# An antibody against the strand face of a Rhodothermus S30EA protein

An exposed face of β-strands poses an awkward chemical problem. Small nonpolar side chains lie among charged and polar ones, so a binder has to cover the former without leaving the latter stripped of water and unpaired. Here an antibody Fv faced such a surface on the putative sigma 54 modulation protein/ribosomal protein S30EA of Rhodothermus, of which the sequence used may be one domain. Every structure and every verdict on binding came from prediction, not measurement.

Target sequence: MEIPEIAFEYYSENHELTDALKAKVEQRIQKLAKKHHDITGVSVAIQRVEHTHTPHAYRARVVVYHKPENVVATEVAPTVEESLLRALDSVERQVREQRRKLREQWKRP

Starting Fv: VH: QVQLVQSGAEVKKPGASVKVSCKAFGYTFNTFFIHWVRQAPGQGLEWVGWIFPKNGVTNYAQKFQGRVTMTRDTSISTAYMELSRLRSDDTAVYYCARPPDHYPALAIWGQGTMVTVSS VL: DIQMTQSPSSVSASVGDRVTIACRASESIREDLNWYQQRPGKAPQLLIYAASSLESGVPSRFSGSGSGTDFTLTINSLQPEDFATYYCQQQYNDPLTFGGGTKLEIK

A model of the two together, with the target as the first chain:
Amino acid sequence: MEIPEIAFEYYSENHELTDALKAKVEQRIQKLAKKHHDITGVSVAIQRVEHTHTPHAYRARVVVYHKPENVVATEVAPTVEESLLRALDSVERQVREQRRKLREQWKRP
Amino acid sequence: QVQLVQSGAEVKKPGASVKVSCKAFGYTFNTFFIHWVRQAPGQGLEWVGWIFPKNGVTNYAQKFQGRVTMTRDTSISTAYMELSRLRSDDTAVYYCARPPDHYPALAIWGQGTMVTVSS
Amino acid sequence: DIQMTQSPSSVSASVGDRVTIACRASESIREDLNWYQQRPGKAPQLLIYAASSLESGVPSRFSGSGSGTDFTLTINSLQPEDFATYYCQQQYNDPLTFGGGTKLEIK
Repeated sequence: MEIPEIAFEYYSENHELTDALKAKVEQRIQKLAKKHHDITGVSVAIQRVEHTHTPHAYRARVVVYHKPENVVATEVAPTVEESLLRALDSVERQVREQRRKLREQWKRP
Repeated sequence: QVQLVQSGAEVKKPGASVKVSCKAFGYTFNTFFIHWVRQAPGQGLEWVGWIFPKNGVTNYAQKFQGRVTMTRDTSISTAYMELSRLRSDDTAVYYCARPPDHYPALAIWGQGTMVTVSS
Repeated sequence: DIQMTQSPSSVSASVGDRVTIACRASESIREDLNWYQQRPGKAPQLLIYAASSLESGVPSRFSGSGSGTDFTLTINSLQPEDFATYYCQQQYNDPLTFGGGTKLEIK
């Protein structure tokens, strides 16, 4: 079984995306790609945002480039890792749901 | 210091192909998408696609699918866009661009390459 | 594809005026809207990213607002160098798409 090579792009203002976090993203997406061979790229952006109840919060935006259409998630959380993992969970759910819908179409005459 | 430098203007006949180069300076070429955007004279901006230099993965706008090929040579930090079966309405300035460190918007642009397609 | 509609297509204004340019997306793009300035014969320059974030080196008289489908670029106290064409662009989904442009001319 051969996994297609995937483009990963990362954006952050103050080095919030450490090598360890990038490795987590890539491990999660490579695992997802084993069952979803049409993933061509992933984009991750982290922005620091002001929050009324804490001085800092983080917005993670994750895009998965895949057919028939890209999936996007944006999550806000007190830490970079939490916002990122929640966004990854969301895009993974969306990818699986798109695939499920396509499989149901093939079952219908 | 970060800079994208493009090849010079081209004049082509309909049916020919053109290959525009975009050489990167001042950053690690492999780590940023390179986008291509064109602008016909007196017209707006039109996205052509992107290439990821590290592995060569591409994504093209449907309008150009089948006529455009984006490639790169990482040893000289250069991206290429080739457009085939040229038509007069392909006459445009072709830009390469890359995002900044903080957001995928197009912050750093090449100077543009004029491609003129005429009989 | 997500269509981006700018209005007006052109505007005449004087130095010192306040100008507002509108951009509308055909479906929600959340905050993933960028603004560019283009002077004649030059490449576009990024002004605003993510609807309201000012790019480094851009004067504070420029501001952006909006979310979802409706966005505005505002220029306070126009300067002579601000007479240019302005484009909005959505960053939400491929293909990336631009508005048709707004030409800002001196009155």

Antibody residues are marked HC (heavy chain) or LC (light chain) and numbered sequentially along each chain; unmarked residues belong to the target. Each round mutated the best design so far, called the parent.

## CDR-L3, CDR-H3 and their surroundings

Round 1 made LC Y92F in CDR-L3, where the tyrosine lay against Val72 and its backbone formed a hydrogen bond with Arg61. The calculation was indifferent to the change, and the parent was retained. Phenylalanine kept the Val72 contact but not the backbone bond, suggesting that neither that bond nor the hydroxyl contributed much.

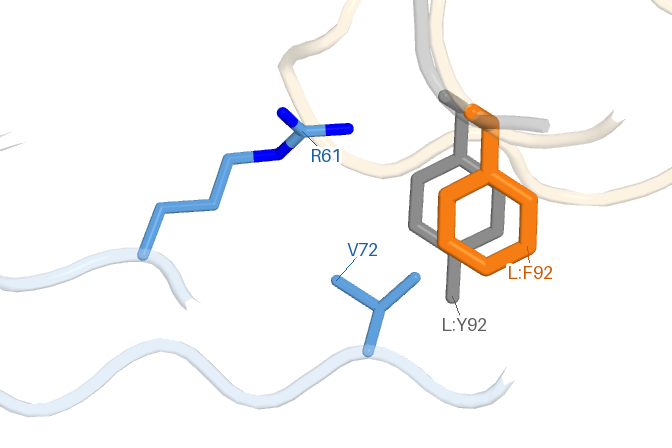
LC Y92F is shown with the old side chain in gray, the new one in orange, and target residues Arg61 and Val72 in blue. The close-ups each come from a single predicted structure, whose polar contacts are dashed; a bond that most other predictions lack is treated as absent in the text.

Round 2 introduced HC P99L in CDR-H3, replacing a proline that rested on Tyr11. The mutation was strongly disfavored by the calculation. No reliable pose emerged, so the leucine's contacts were unknown; one possibility was that its longer, branched side chain found too little room beside the tyrosine.

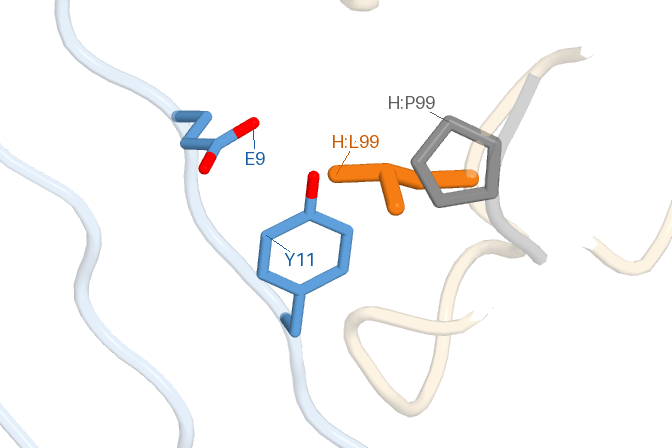
HC P99L is laid onto the parent's pose, beside Glu9 and Tyr11.

Round 3 paired HC F32H in CDR-H1 with HC D101E in CDR-H3. The phenylalanine had no persistent target contact, while the aspartate shared a backbone-to-backbone hydrogen bond with Ser12. Computed to be favorable, the pair was carried forward. Glutamate preserved the bond, histidine likewise made no lasting contact, and HC Tyr103 newly settled against Gln47. The benefit may have come from a shift in the loops, but could not be assigned to either mutation.

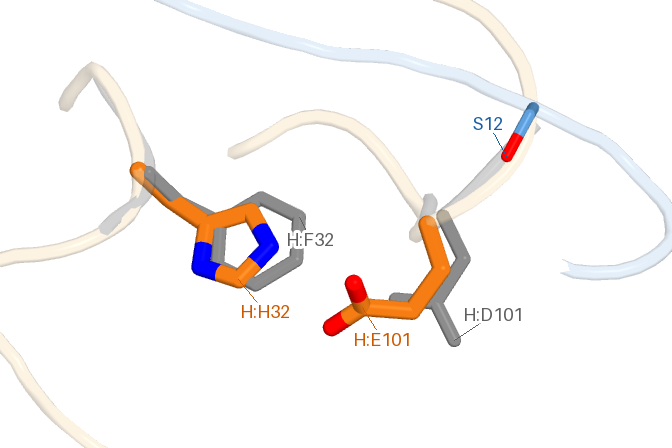
HC D101E and HC F32H are shown with Ser12.

In round 4, LC N93S shortened a CDR-L3 asparagine that was hydrogen-bonded to Asn70. The change was computed to be neutral and was not kept. Serine lost the bond and only grazed Arg61, which implied that this particular link to Asn70 was dispensable.

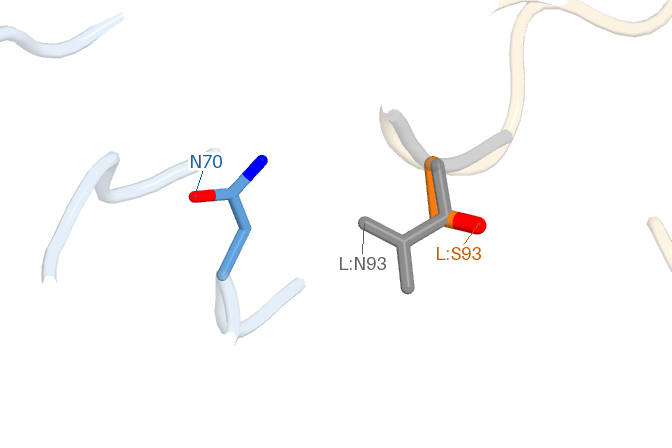
LC N93S is shown near Asn70.

Round 5 combined HC P100S, LC N93T and LC D94T. The CDR-H3 proline had only brushed Tyr11; both light-chain residues formed hydrogen bonds with Asn70, and the aspartate also leaned on Tyr65. The calculation favored the combination, which became the parent. HC Ser100 stayed at the margin of Tyr11, LC Thr93 lightly touched Arg61, Asn70 and Val72, and LC Thr94 retained a bond to Asn70. These contacts did not explain the gain, although making that bond without partly burying a charge might have helped.

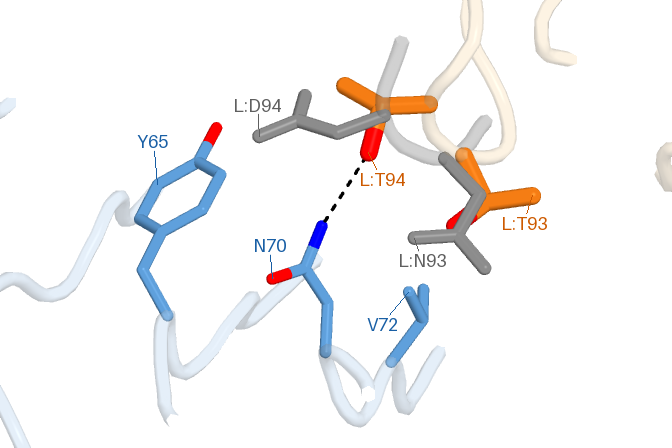
LC D94T and LC N93T are shown with Tyr65, Asn70 and Val72.

Round 6 made HC P99G, removing the proline ring that lay on Tyr11. This was computed to be favorable, and the glycine was adopted. It scarcely reached Tyr11 itself, but HC His32 now met that ring, the backbone of HC Phe33 bonded to Glu9, and HC Phe52 reached Phe8. Meanwhile LC Arg30 left Thr74, and LC Tyr92 lost its backbone bond to Arg61. Taken with the leucine result, this suggested a cramped position where a smaller, more flexible residue let the neighboring loops approach the strand.

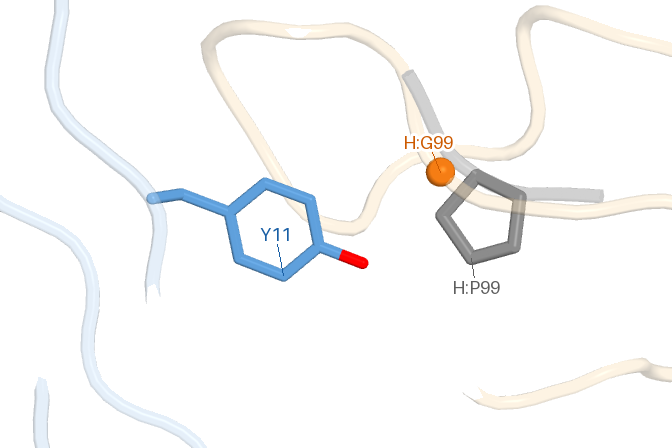
HC P99G is shown beside Tyr11.

## CDR-H2 and the adjoining loops

Round 7 tested HC F52M in CDR-H2, where the ring covered Ala7 and Phe8. The mutation was neither favored nor disfavored, so the parent stood. Methionine held only Ala7, HC Phe33 lost its own contact with that residue, and HC Lys54 gained a salt bridge to Glu5. A flexible nonpolar chain appeared an adequate substitute, perhaps helped by the new charge pair.

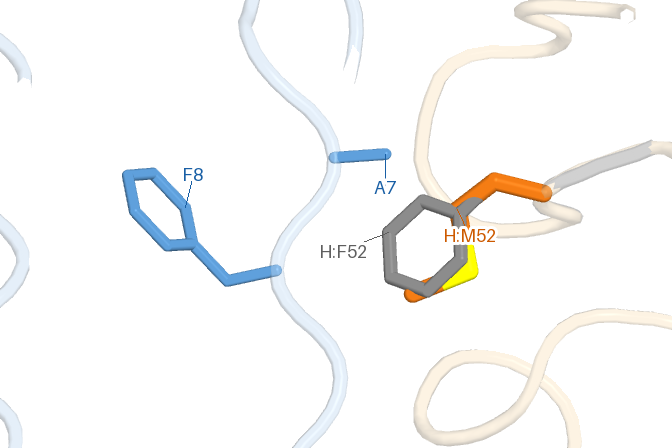
HC F52M is shown with Ala7 and Phe8.

Round 8 joined HC N55I, at a CDR-H2 asparagine lying against Glu5, with HC G99V, at the glycine skirting Tyr11. The pair was computed to be highly unfavorable, and the antibody could not be placed with confidence. Crowding by valine would agree with the earlier results at HC position 99, but a hydrocarbon beside the charged Glu5 could also have been responsible.

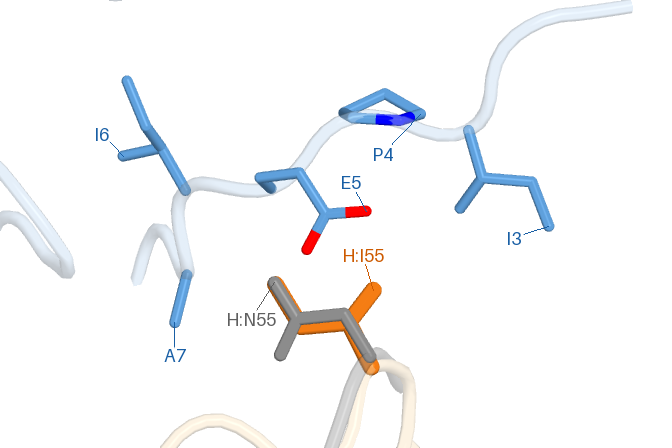
HC N55I is shown along the target segment from Ile3 to Ala7.

In round 9, HC N59Q lengthened a CDR-H2 side chain that made only glancing contact with Tyr65. The calculation disfavored it. Glutamine brushed Asn70 instead, HC Lys54 formed a salt bridge with Glu5, and HC Asn55 left Glu5 to bond with the Thr40 backbone. HC Phe33 lost Ala7 and HC Phe52 lost Phe8, so the new polar links may have been poor compensation for nonpolar packing.

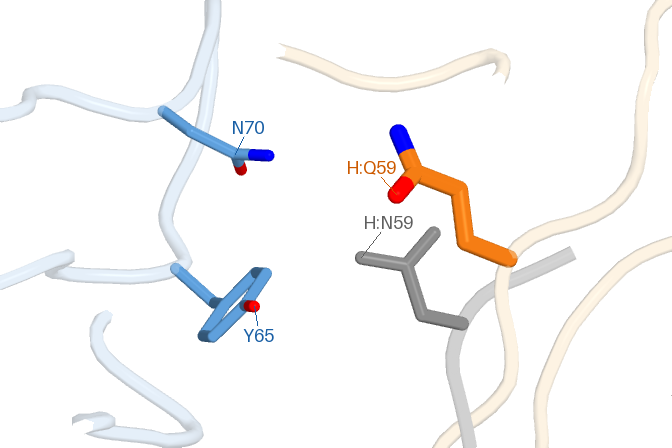
HC N59Q is shown with Tyr65 and Asn70.

Round 10 brought together HC F33Y, HC S100D and LC A50I. The CDR-H1 phenylalanine sat against Ala7, Glu9 and Tyr65, with its backbone bonded to Glu9; the serine grazed Tyr11, and the CDR-L2 alanine grazed Gln47 and Arg59. This set was strongly disfavored by the calculation. Tyrosine added hydrogen bonds to the backbones of Ala7 and Val42, and isoleucine pressed against Gln47 and Arg59, while HC Tyr103 and LC Ser53 both lost hold of Gln47. A buried hydroxyl, an added charge and the disturbance around Gln47 were all plausible costs that this round could not separate.

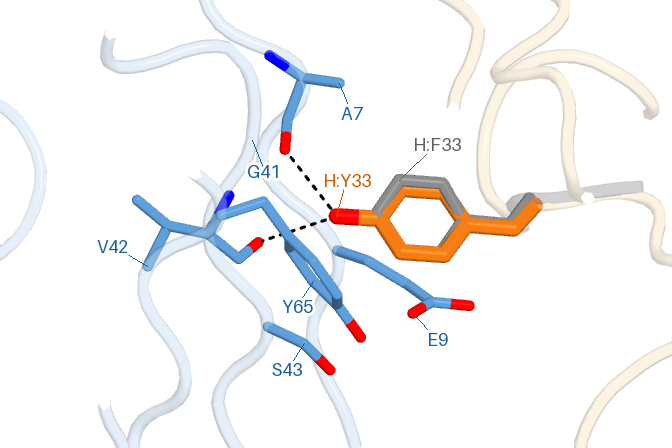
HC F33Y is shown among Ala7, Glu9, Gly41, Val42, Ser43 and Tyr65.

Round 11 made HC W50L, exchanging a CDR-H2 tryptophan that abutted Tyr65. The calculation favored leucine, and this variant became the parent. Leucine hardly touched Tyr65, and LC Thr94 lost a contact there, but HC Phe33 gained Phe8 and Val42 while HC Phe52 moved from Phe8 to Thr40. Removing the bulky indole probably allowed these two rings to seat more closely on the strands.

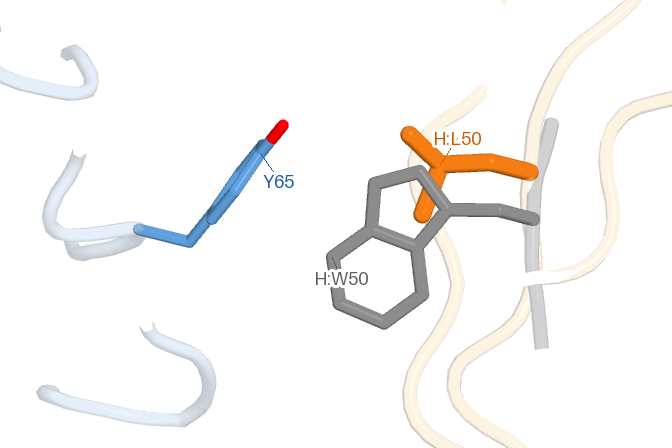
HC W50L is shown beside Tyr65.

## The light-chain contact at Val72

Round 12 enlarged the aromatic residue resting on Val72 through LC Y92W. The computed result was essentially unchanged, and the mutation was not retained. Tryptophan still covered Val72, while HC Tyr103 reached Arg61, LC Arg30 bonded to Thr74 and LC Glu31 met Arg59. These additions apparently brought little net benefit.

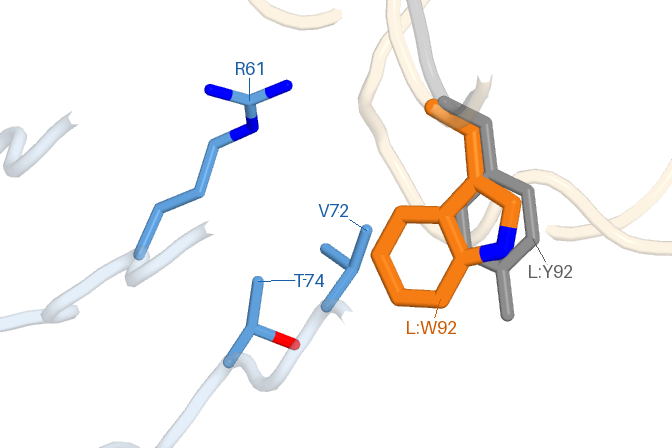
LC Y92W is shown with Arg61, Val72 and Thr74.

Round 13 replaced the same ring on Val72 with a carboxylate, through LC Y92E. Again the calculation showed no preference, and tyrosine stayed. Glutamate only skimmed Arg61 and Val72, forming no salt bridge; HC Tyr103 gained Arg61, and LC Thr93 lost the bond to Asn70 that it made in the parent. With phenylalanine, tryptophan and glutamate all tolerated, this side chain seemed to carry little of the interface.

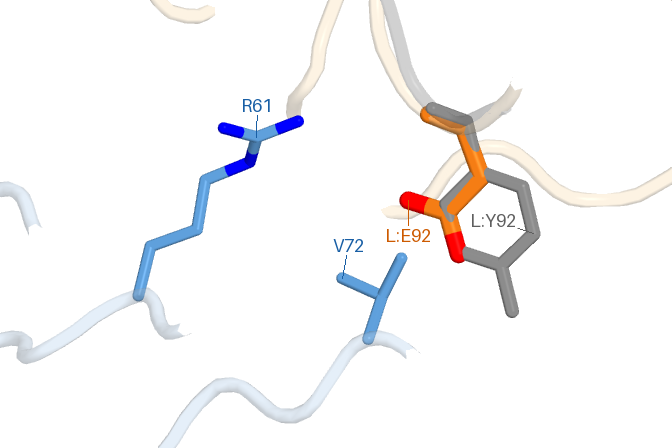
LC Y92E is shown with Arg61 and Val72.

## The heavy chain over Ala7, Tyr11 and Val42

Round 14 introduced HC G99W at the glycine that lightly touched Tyr11. It was computed to be very unfavorable. No dependable pose was available to inspect, but the result fitted the inference drawn from leucine and, less directly, valine: there was little space here for a projecting side chain.

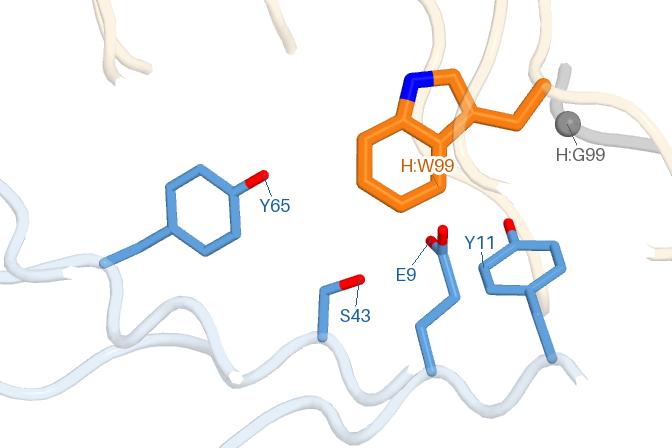
HC G99W is shown with Glu9, Tyr11, Ser43 and Tyr65.

Round 15 tested HC F33Y alone. In this parent the phenylalanine nestled among Ala7, Phe8, Glu9, Val42 and Tyr65, with its backbone bonded to Glu9. The calculation strongly disfavored the added hydroxyl. Tyrosine kept the Glu9 and Tyr65 contacts and again bonded to the backbones of Ala7 and Val42, but no longer packed against Ala7, Phe8 or Val42; LC Thr93 also lost its bond to Asn70. The new hydrogen bonds probably failed to repay the lost packing and the cost of removing water from the hydroxyl. The same mutation might therefore have accounted for much of the result in round 10.

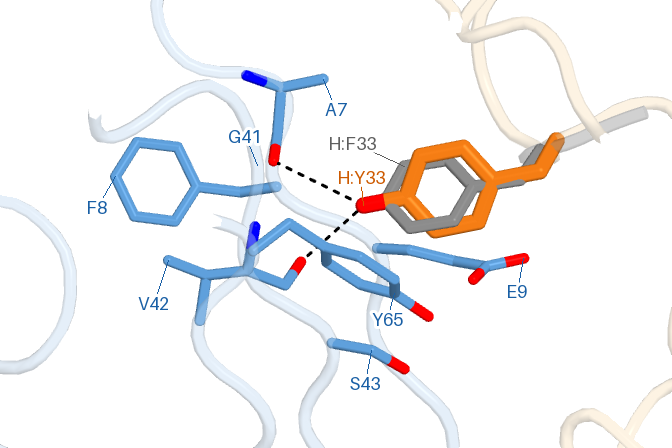
HC F33Y is shown with Ala7 to Glu9, Gly41 to Ser43, and Tyr65.

Round 16 combined HC F33Y, at that same closely surrounded ring, with HC L50M, at the leucine just within reach of Tyr65. The pair was computed to be unfavorable, though less severely than tyrosine alone. Methionine lay against Tyr65, and the new tyrosine kept Glu9 and Tyr65 without bonding to Ala7 or Val42. LC Tyr92 regained its backbone bond to Arg61, but HC Phe52 lost Thr40, Gly41 and Tyr65. Methionine may have allowed a different seating that eased the hydroxyl's penalty without restoring the parent's packing.

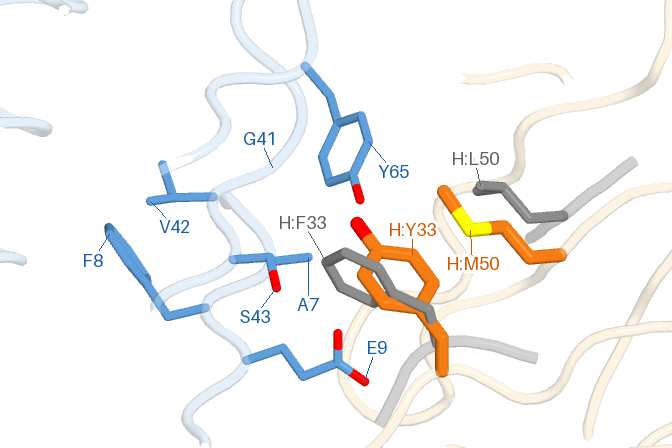
HC F33Y and HC L50M are shown with Ala7 to Glu9, Gly41 to Ser43, and Tyr65.

Round 17 made HC F33H, HC S100I and LC D32Q. These replaced the ring lying among Ala7, Val42 and their neighbors, the serine at the edge of Tyr11, and a CDR-L1 aspartate salt-bridged to Arg61. The variant was heavily disfavored by the calculation and yielded no trustworthy pose. A smaller polar ring, added bulk in CDR-H3 and removal of the charge opposite Arg61 could each have contributed.

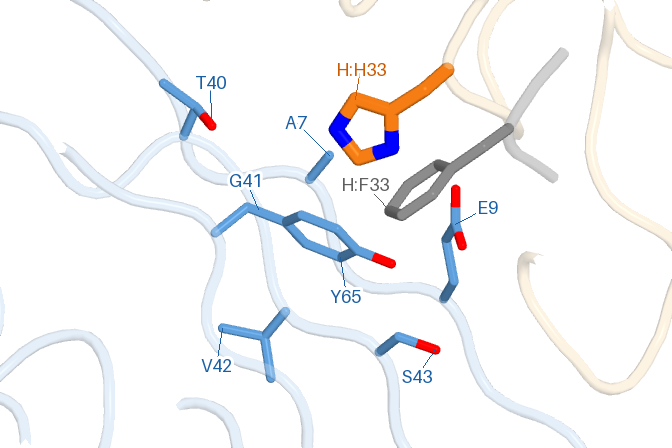
HC F33H is shown with Ala7, Glu9, Thr40 to Ser43, and Tyr65.

Round 18 coupled HC N30S with HC F52Y. The CDR-H1 asparagine barely reached Phe8, whereas the phenylalanine spanned Ala7, Thr40, Gly41 and Tyr65. Together they were computed to be highly unfavorable. Serine made no lasting contact, and tyrosine kept only Ala7 while bonding to the Phe8 backbone. HC Phe33 also lost Phe8 and Val42, and HC Lys54 lost Ala7. A hydroxyl again seemed to have traded packing for a hydrogen bond, although a contribution from the serine could not be excluded.

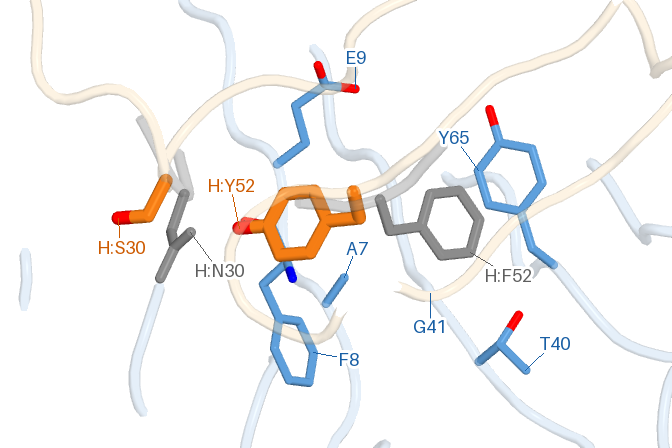
HC F52Y and HC N30S are shown with Ala7 to Glu9, Thr40, Gly41 and Tyr65.

## The interface as a whole

The best design overall was the parent established in round 11, carrying HC F32H, W50L, P99G, P100S and D101E together with LC N93T and D94T. The calculation strongly favored it over the starting Fv, and its interface was predicted with confidence.

Final Fv: VH: QVQLVQSGAEVKKPGASVKVSCKAFGYTFNTHFIHWVRQAPGQGLEWVGLIFPKNGVTNYAQKFQGRVTMTRDTSISTAYMELSRLRSDDTAVYYCARGSEHYPALAIWGQGTMVTVSS VL: DIQMTQSPSSVSASVGDRVTIACRASESIREDLNWYQQRPGKAPQLLIYAASSLESGVPSRFSGSGSGTDFTLTINSLQPEDFATYYCQQQYTTPLTFGGGTKLEIK

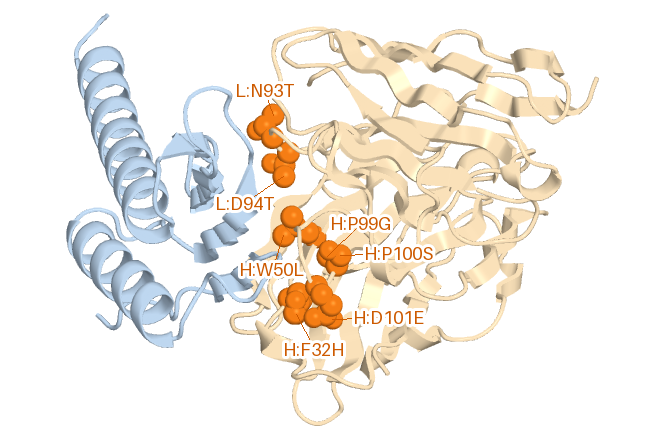
The final complex is shown with the target in pale blue, the antibody in pale orange, and side chains that differ from the start as orange spheres.

The predictions favored a nonpolar center, with HC Phe33 and HC Phe52 covering the patch around Ala7, Thr40, Gly41, Val42 and Tyr65. Phenylalanine was preferred at HC position 33, whereas HC position 52 also accepted methionine in an earlier parent. Less bulk nearby appeared to help these rings settle, with leucine favored over tryptophan at HC position 50 and glycine over every alternative tried at HC position 99.

Around this center, HC His32 and HC Pro104 lay against Tyr11, HC His102 and LC Tyr49 engaged Glu13, and HC Tyr103 and LC Ser53 met Gln47. LC Asp32 supplied a negative charge opposite Arg61, and the small polar LC Thr93 and LC Thr94 bonded to Asn70, although the individual value of these contacts was not isolated. LC position 92 tolerated both aromatic and acidic residues.

For this target, the predictions thus favored close nonpolar packing on the strands, bordered by polar partners. They disfavored bulk at HC position 99, a longer amide at HC position 59, and a ring hydroxyl at HC position 33 and probably 52, even where that hydroxyl appeared to offer new hydrogen bonds.